# Shaping a nanobody against an enoyl-CoA hydratase surface

The surface this nanobody covers is built from β-strands and adjoining loops, where exposed isoleucine, valine, leucine and phenylalanine side chains lie among glutamates and arginines. It belongs to a bifunctional aldehyde dehydrogenase/enoyl-CoA hydratase from Pseudomonadota, and the sequence may represent just one domain.

Target: MAWFEDIEIGRVIELGSHTFTSDDIIRFAEKYDPQPFHTDPEAAKDSHFGGLVAAGWHIAAVWMKLMIGARETAPKDESKPAPDGRQAPQGGPSPGFFDLKWIKPVRAEDTISYRTTTIEKVDLKSRPYQGIIRSLNEGFNQDGELVFSFIGQGLIERCEPYAAPSEG

Starting nanobody: EVQLVESGGGLVQPGGSLTLSCAASGSISSNGFMAWYRQAPGKKRELVAGIVGDRITSYMDSVKGRFTISRDNAKNSVYLQMNSLRAEDTAVYYCAAPGGRYTADSYLYWGQGTLVTVSS

Here is the predicted structure of the unmutated complex.
Amino acid sequence: MAWFEDIEIGRVIELGSHTFTSDDIIRFAEKYDPQPFHTDPEAAKDSHFGGLVAAGWHIAAVWMKLMIGARETAPKDESKPAPDGRQAPQGGPSPGFFDLKWIKPVRAEDTISYRTTTIEKVDLKSRPYQGIIRSLNEGFNQDGELVFSFIGQGLIERCEPYAAPSEG
Amino acid sequence: EVQLVESGGGLVQPGGSLTLSCAASGSISSNGFMAWYRQAPGKKRELVAGIVGDRITSYMDSVKGRFTISRDNAKNSVYLQMNSLRAEDTAVYYCAAPGGRYTADSYLYWGQGTLVTVSS
């Protein structure tokens, strides 16, 4: 994980892909979103969707799984230790997300590919050793169409504390 | 595949204005990230302004209040209105975006750039 200062707006990371099989869709929905169009292929045919579709939260959960997996397989950060002795940045809890959209249905046997793009860096006066990284998270189906998006936020440690610009 | 073509650069006096345009061909997402960057000779490329959908996400500090990023999804285009231009704004300006479709590559698409020269 890079220090806050070393993260560049416009950085794109591919997170990988997942095929939403019928069995996986049903298994998730039976536990967490047991609507008939997520759990019963025959009932789903008569629904507005015309067939079995994945629960929206299932699509989001797969994003989290792939995001965690991408962190574990990423090259180790070569950033030098901080002057105060910290060897590497620590991530903090997310302060939330916004603009979550389920744009197109994810149908049985669709393969969704996810990516994340750094879009904003936010300085924190009250937490001078941390900043917020905002990222646009997107999922695309096998036809290249956008089906899922949200803006995520993460607390990331700074190598050096934030110093407000001189007031002028 | 996405191609980005910048236009609107030129020679302008200090205090002047220019409007840069970036036309995208191919798929870009109406909810996606698009940005303007600039690079002066001998300097690193730097973000000037960014937008996601219709939300402006950033301006570099030195251009706040002078530059405005905007977007017209119907024309598949992004714009940079540059007012009160200064000599230090002289650079090649680039439009950048990830594609509107998933690709295996982790990168932004970049235009060829348009030169802005601010000089007496």

All structures and binding effects here come from computational prediction, not from experiments. Numbering runs sequentially along each chain and follows no antibody scheme.

Initially, the binder's Phe33 (CDR1) and Val52 (CDR2) cover target Ile119, while CDR3 spans target Val12, Glu14, Arg115 and Phe140. Each mutant alters the running best binder, and its substitutions carry forward only if it ranks higher.

## 1. Thr57 to Lys, Gly100 to Val, Arg101 to Tyr, Ala104 to Tyr

Thr57 in CDR2 and Arg101 in CDR3 hydrogen-bond to the target backbone at Ile119 and Asp143, respectively. Gly100 grazes target Phe140 and Gly144, and Ala104 brushes Glu14.

Predicted affinity is far lower. No reliable pose emerges, so the contacts cannot identify the cause.

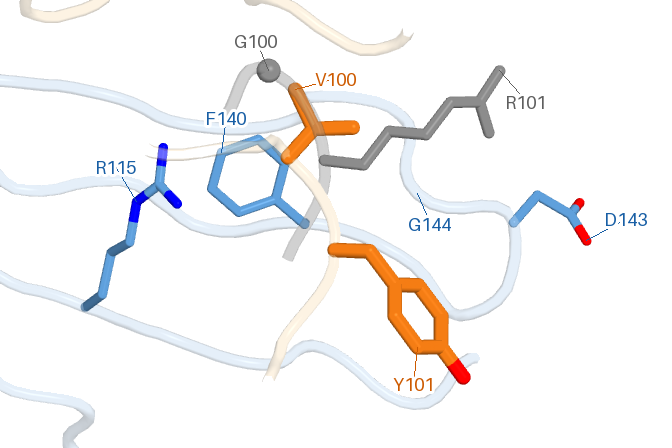
Arg101 to Tyr and Gly100 to Val near target Phe140 and Asp143, with old side chains gray, new ones orange and target residues blue. These views use one predicted model apiece and draw its polar contacts as dashes; only those that persist from model to model count as bonds in the text.

## 2. Thr57 to Arg, Pro98 to Leu, Tyr102 to Gln, Leu108 to Tyr

Thr57 rests on target Ile119. In CDR3, Pro98 meets target Arg115, Tyr102 covers Glu14, Ser113 and Phe140, and Leu108 touches Gly10 and Val12.

This mutant ranks higher and becomes the running best. Leu98 adds target Thr117, Tyr108 hydrogen-bonds to the Gly10 backbone, and the binder's Ile56 gains packing. Together these may outweigh the contacts surrendered at positions 57 and 102 and elsewhere.

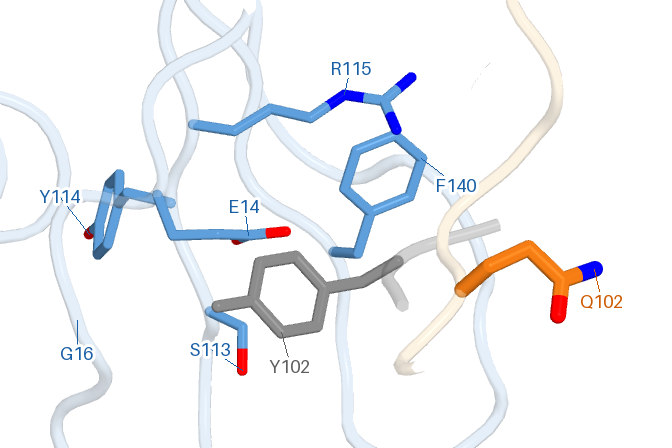
Tyr102 to Gln beside target Glu14, Ser113 and Phe140.

## 3. Ser58 to Arg, Gly99 to Ile

Ser58 hydrogen-bonds to the backbone of target Ile119 and touches Glu120. Gly99 uses its own backbone to bond to target Arg115.

The pair is predicted to be very harmful. Arg58 gains a salt bridge to Glu120 and Ile99 keeps the backbone bond, but the binder's Ile56 and Arg101 lose contacts. Added bulk may displace both loops.

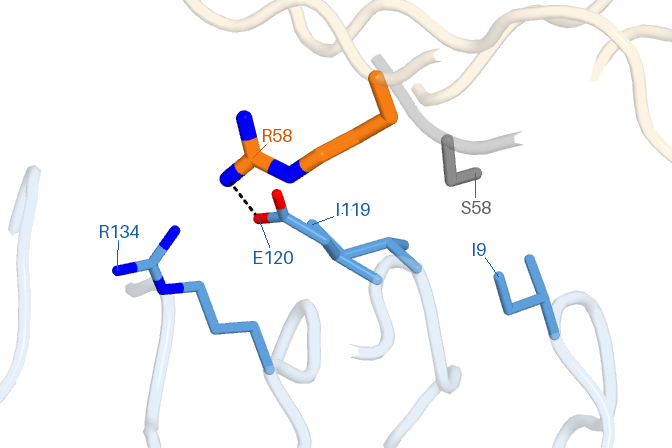
Ser58 to Arg near target Ile119 and Glu120.

## 4. Leu98 to Glu, Tyr107 to Trp

Leu98 lies against target Arg115 and Thr117, while Tyr107 touches Val12 and hydrogen-bonds to Glu14.

The mutant ranks far lower, and its placement is uncertain. Burying a carboxylate or losing the tyrosine hydroxyl could be responsible.

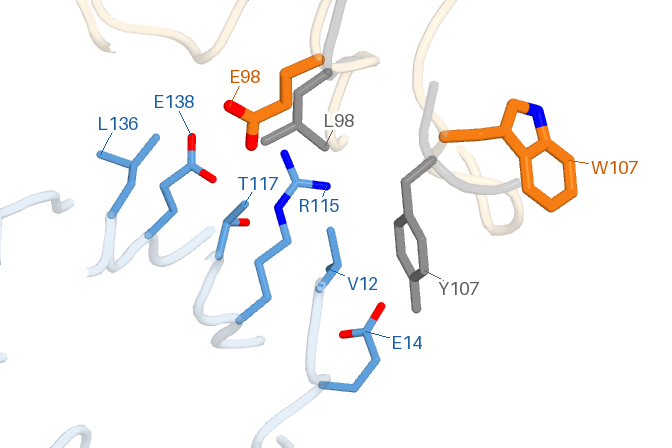
Tyr107 to Trp and Leu98 to Glu, laid onto the earlier pose, near target Val12, Glu14 and Arg115.

## 5. Gly100 to Trp, Arg101 to Leu

The Gly100 backbone bonds to target Arg115. Arg101 forms a salt bridge with target Glu14 and touches Ser113 and Phe140.

Predicted affinity is much lower. Trp100 reaches target Phe140 and Gly144, and Leu101 meets Glu14 and Arg115. This packing apparently fails to repay the lost polar interactions.

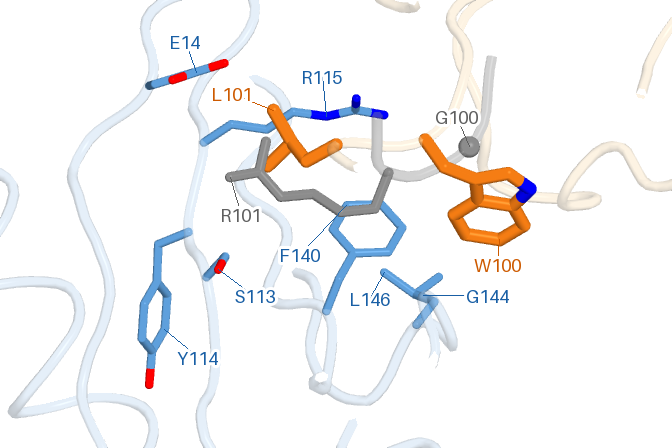
Arg101 to Leu and Gly100 to Trp among target Glu14, Arg115 and Phe140.

## 6. Ile56 to Leu, Arg101 to Lys

Ile56 in CDR2 sits against target Phe98, Ile119 and Glu120, and Arg101 pairs with Glu14.

These substitutions are predicted to be harmless but no improvement, so the running best stands. Leu56 touches target Phe98, Ile119 and Ile151, while Lys101 retains only Phe140. The salt bridge therefore seems dispensable here.

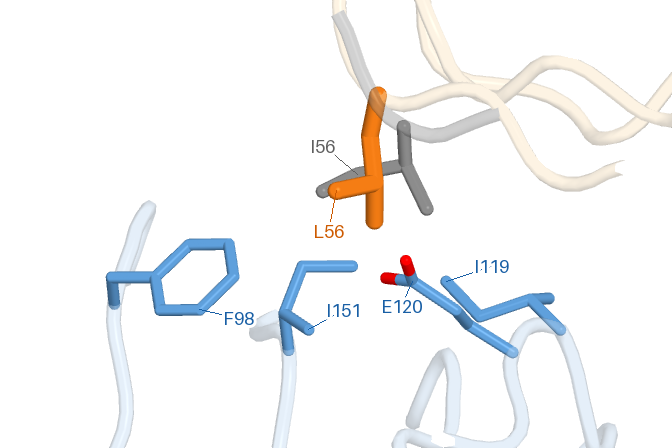
Ile56 to Leu beside target Phe98, Ile119 and Ile151.

## 7. Arg101 to Asp, Tyr108 to Met

Arg101 contacts target Glu14, Ser113 and Phe140. Tyr108 bonds to the target's Gly10 backbone and covers Val12.

This combination ranks far lower and adopts a different pose. Asp101 only skims target Arg115, and Met108 touches Gly10 without a hydrogen bond. That loss, or repulsion between Asp101 and Glu14, may drive the shift.

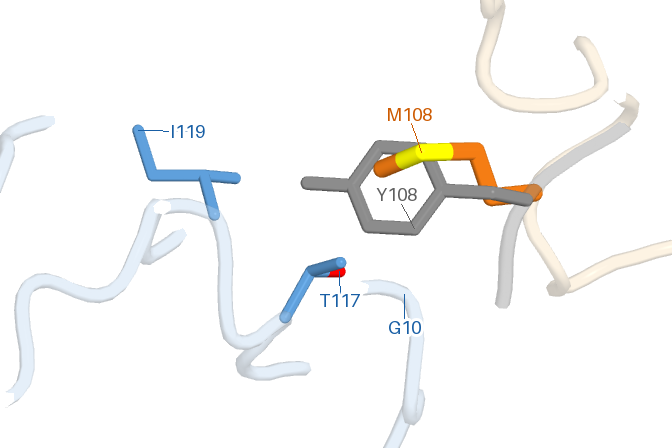
Tyr108 to Met near target Gly10, with the old binder laid onto the new pose.

## 8. Asn31 to Ile, Gly100 to Phe

Asn31 in CDR1 scarcely reaches target Lys101 and Leu136, and Gly100 offers only its backbone bond to Arg115.

Predicted affinity is higher, making this the running best. Ile31 meets target Leu146, and Phe100 settles against Ser113, Arg115 and Phe140. The added nonpolar burial probably compensates for the binder's Arg101 losing its salt bridge, though neither substitution is tested alone.

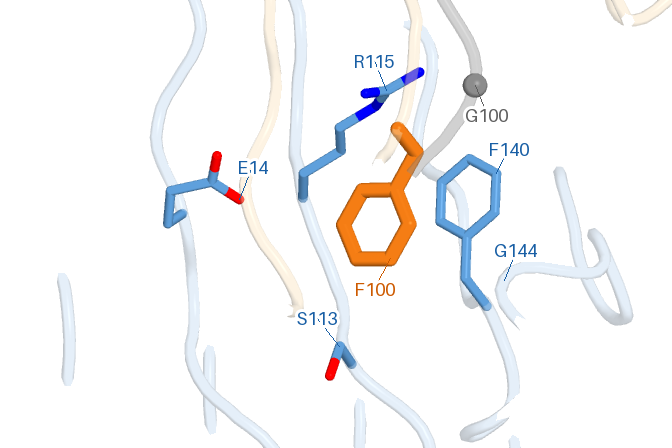
Gly100 to Phe beside target Ser113, Arg115 and Phe140.

## 9. Gly99 to Gln, Ser106 to Leu

Both CDR3 residues hydrogen-bond to target Arg115, and Ser106 also bonds to Glu14.

The change is predicted to be severely harmful, leaving no dependable pose. Leucine cannot replace serine's hydroxyl between two charged groups, and glutamine may restrict a loop shape that glycine allows.

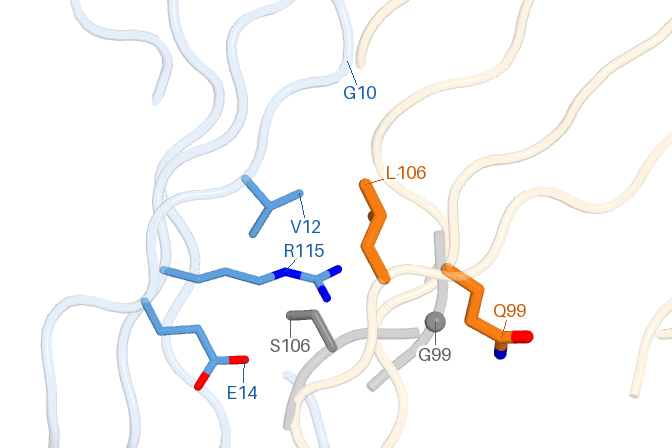
Ser106 to Leu and Gly99 to Gln near target Glu14 and Arg115.

## 10. Gly32 to Phe, Ile56 to Tyr

Gly32 in CDR1 lightly touches target Leu136 and Glu138. Ile56 nestles against target Phe98, Ile119 and Ile151.

The mutant ranks much lower and cannot be placed with confidence. One or both rings may be too large for the available space.

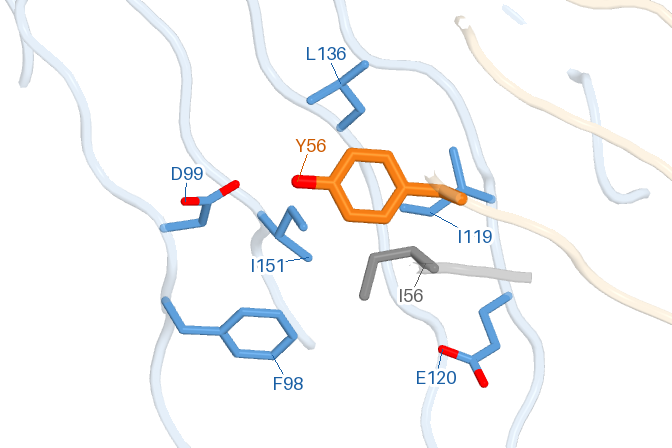
Ile56 to Tyr near target Phe98, Ile119 and Ile151.

## 11. Leu98 to Ile, Phe100 to Tyr

Leu98 now spans target Val12, Arg115 and Thr117, while Phe100 covers Ser113, Arg115 and Phe140.

Predicted affinity is far lower. Ile98 keeps only Val12. Tyr100 bonds to target Arg115 and the Asn141 backbone, but the binder's Gln102 and Ser106 lose hydrogen bonds. Even a moved branch or an added hydroxyl may disturb how CDR3 sits.

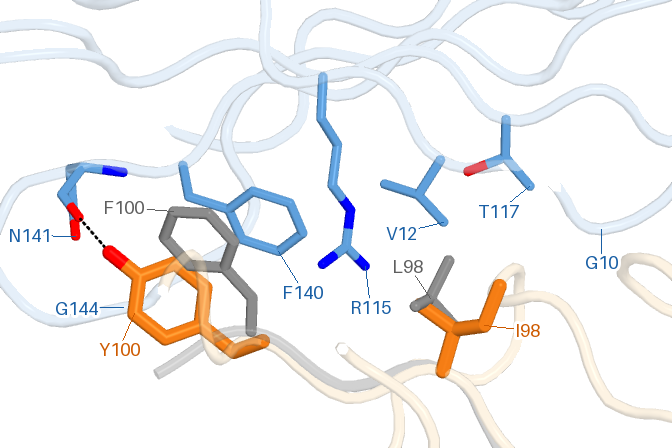
Phe100 to Tyr and Leu98 to Ile near target Val12, Arg115, Phe140 and Asn141.

## 12. Ile56 to Pro, Asp105 to Pro

Ile56 contacts target Phe98, Ile119 and Ile151, whereas Asp105 in CDR3 just brushes Glu14.

The pair is predicted to be helpful and joins the running best. Neither proline makes substantial contact, but the binder's Arg57 now lies on target Ile119 and forms a salt bridge with Glu120, albeit near positively charged Arg134. The prolines may stiffen their loops, and removing a negative charge near Glu14 could also contribute.

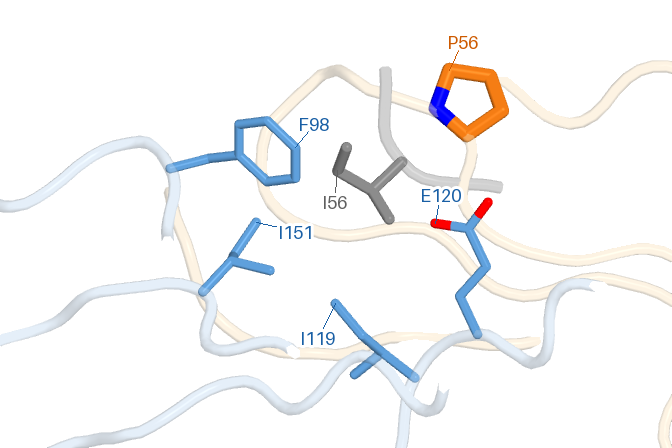
Ile56 to Pro beside target Phe98, Ile119 and Glu120.

## 13. Phe100 to Trp, Ser106 to Asp

Phe100 now touches target Ser113, Phe140 and Gly144, and Ser106 bonds to Glu14 and Arg115.

This mutant ranks lower. Trp100 loses Ser113, and Asp106 makes no lasting contact, perhaps because Glu14 repels it.

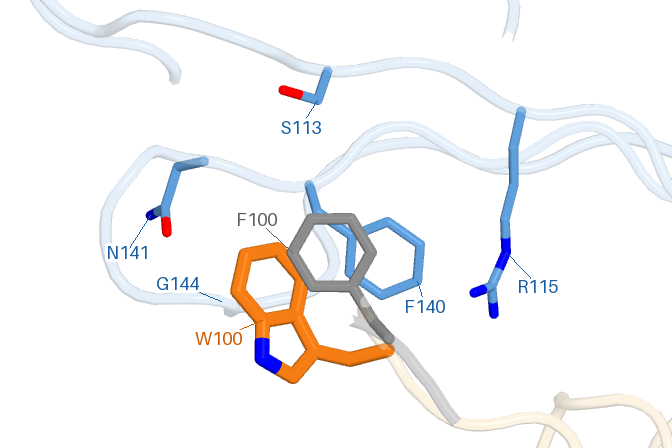
Phe100 to Trp near target Ser113, Phe140 and Gly144.

## 14. Phe33 to Trp, Val52 to Trp, Leu98 to Gln, Phe100 to Thr

Phe33 and Val52 share target Ile119. Leu98 covers target Val12, Arg115 and Thr117, and Phe100 rests on Phe140.

Predicted affinity is much lower, with no trustworthy pose. Crowding around Ile119 and reduced nonpolar packing in CDR3 are both plausible causes.

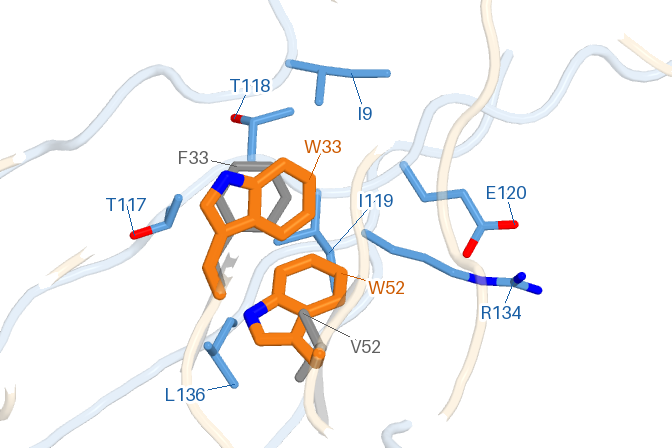
Val52 to Trp and Phe33 to Trp, laid onto the earlier pose, around target Ile119 and Leu136.

## 15. Ser29 to Trp, Leu98 to His

Ser29 in CDR1 grazes target Leu146, while Leu98 lies across Val12, Arg115 and Thr117.

The substitutions are predicted to be very harmful. Trp29 gains packing with target Phe140 and Leu146, and His98 bonds to the Gly10 backbone but leaves Arg115. The contacts explain little, though a polar ring may suit leucine's site poorly.

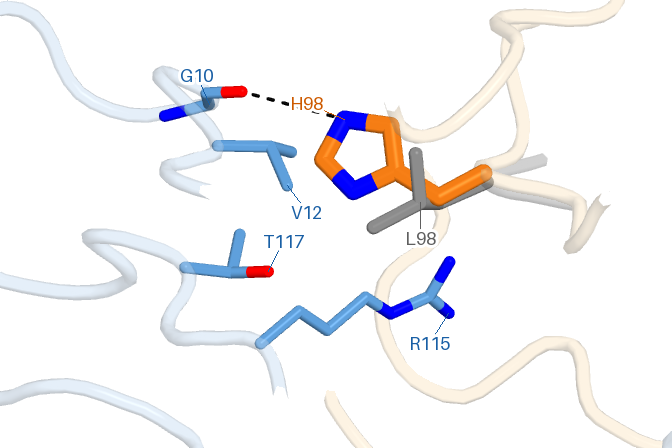
Leu98 to His among target Gly10, Val12, Arg115 and Thr117.

## 16. Arg57 to Thr, Gly99 to Ser, Gln102 to Tyr, Ser106 to Thr

Arg57 pairs with target Glu120, and Gln102 touches target Gln142. Gly99 and Ser106 both bond to target Arg115.

The mutant ranks lower. Thr57 bonds to target Ile119, Ser99 keeps the backbone bond, and Tyr102 and Thr106 bond to Glu14. Tyr102 also takes over target Ser113 and Phe140 from the binder's Phe100, suggesting that the rings compete for one patch.

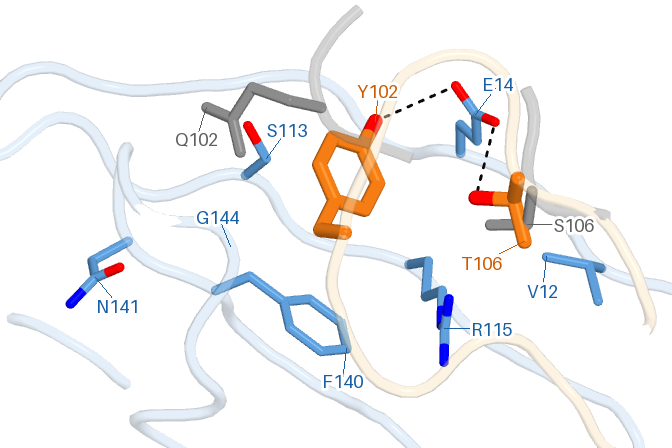
Ser106 to Thr and Gln102 to Tyr near target Glu14, Ser113 and Phe140.

## 17. Ile28 to Val, Arg57 to Thr, Gln102 to Tyr, Tyr108 to Leu

Ile28 in CDR1 has no stable partner. Arg57, Gln102 and Tyr108 engage target Glu120, Gln142 and Gly10, respectively.

Predicted affinity is far lower. Val28 remains unengaged, Thr57 trades the salt bridge for a bond to target Ile119, and Leu108 hardly reaches Gly10. Tyr102 again takes target Ser113 from Phe100. Three substitutions restore starting residues, which may fit the altered loops poorly.

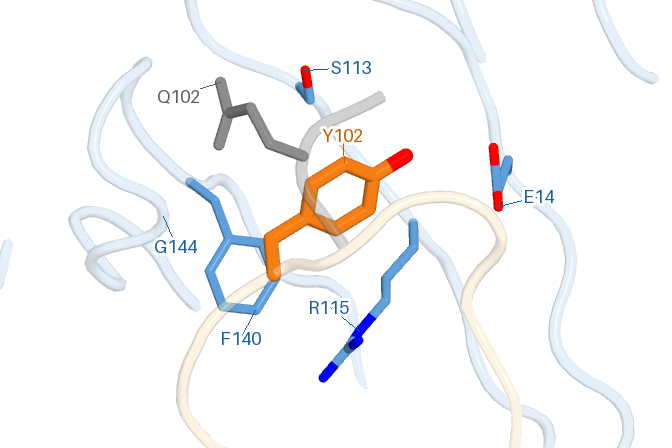
Gln102 to Tyr near target Glu14, Ser113 and Phe140, with the old binder laid onto the new pose.

## 18. Gly99 to Asp, Phe100 to Lys

Gly99 bonds to target Arg115, and Phe100 covers Ser113, Phe140 and Gly144.

This pair ranks far lower and yields no convincing pose. Charged side chains are probably costly to bury here, and the aromatic packing is forfeited.

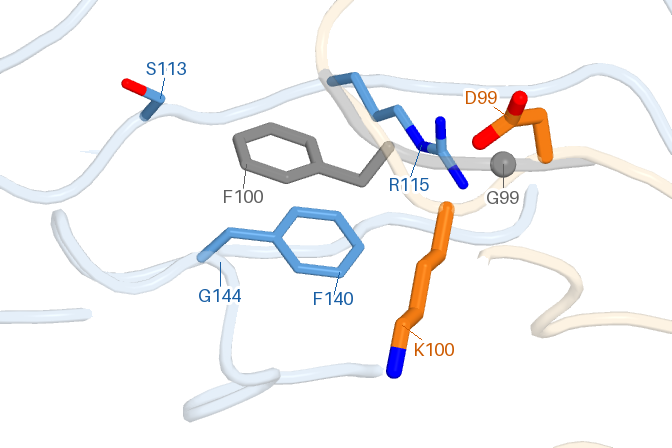
Phe100 to Lys and Gly99 to Asp near target Arg115 and Phe140.

## What this target wants

Mutant 12 is the overall best, with far higher predicted affinity than the start. It carries the substituted residues Ile31, Pro56, Arg57, Leu98, Phe100, Gln102, Pro105 and Tyr108.

Final nanobody: EVQLVESGGGLVQPGGSLTLSCAASGSISSIGFMAWYRQAPGKKRELVAGIVGDRPRSYMDSVKGRFTISRDNAKNSVYLQMNSLRAEDTAVYYCAALGFRQTAPSYYYWGQGTLVTVSS

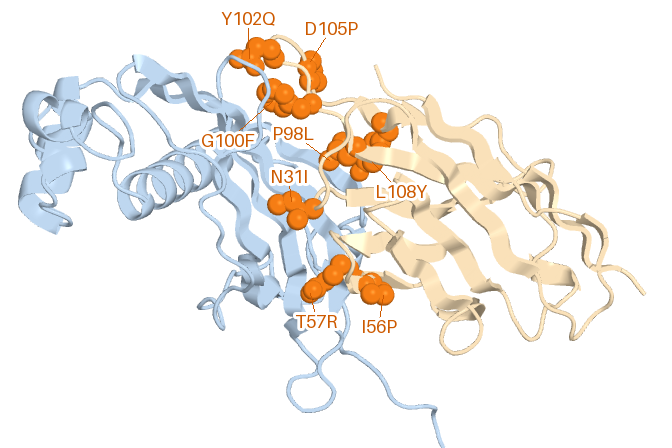
The final complex, with the target pale blue, the binder pale orange and side chains that differ from the start as orange spheres.

The predictions favor closely fitted nonpolar side chains: Leu98 across target Val12, Arg115 and Thr117, Phe100 on target Phe140, Ile31 on target Leu146, and Phe33 and Val52 around target Ile119.

They also favor small residues that supply hydrogen bonds: Gly99 to target Arg115, Ser106 to Glu14 and Arg115, and Ser58 to the Ile119 backbone. Tyr108 adds a bond to target Gly10, and Arg57 offers a positive charge to target Glu120. Prolines at binder positions 56 and 105 may support this arrangement indirectly.

Because substitutions always come in groups, individual preferences remain inferences. On the binder, the predictions argue against enlarging Gly99, replacing Leu98 or Phe100 even with close relatives, putting leucine or aspartate at 106, adding a competing ring at 102, or introducing larger aromatics into CDR1 and CDR2. They favor new contacts that leave the central CDR3 packing and hydrogen bonds largely intact.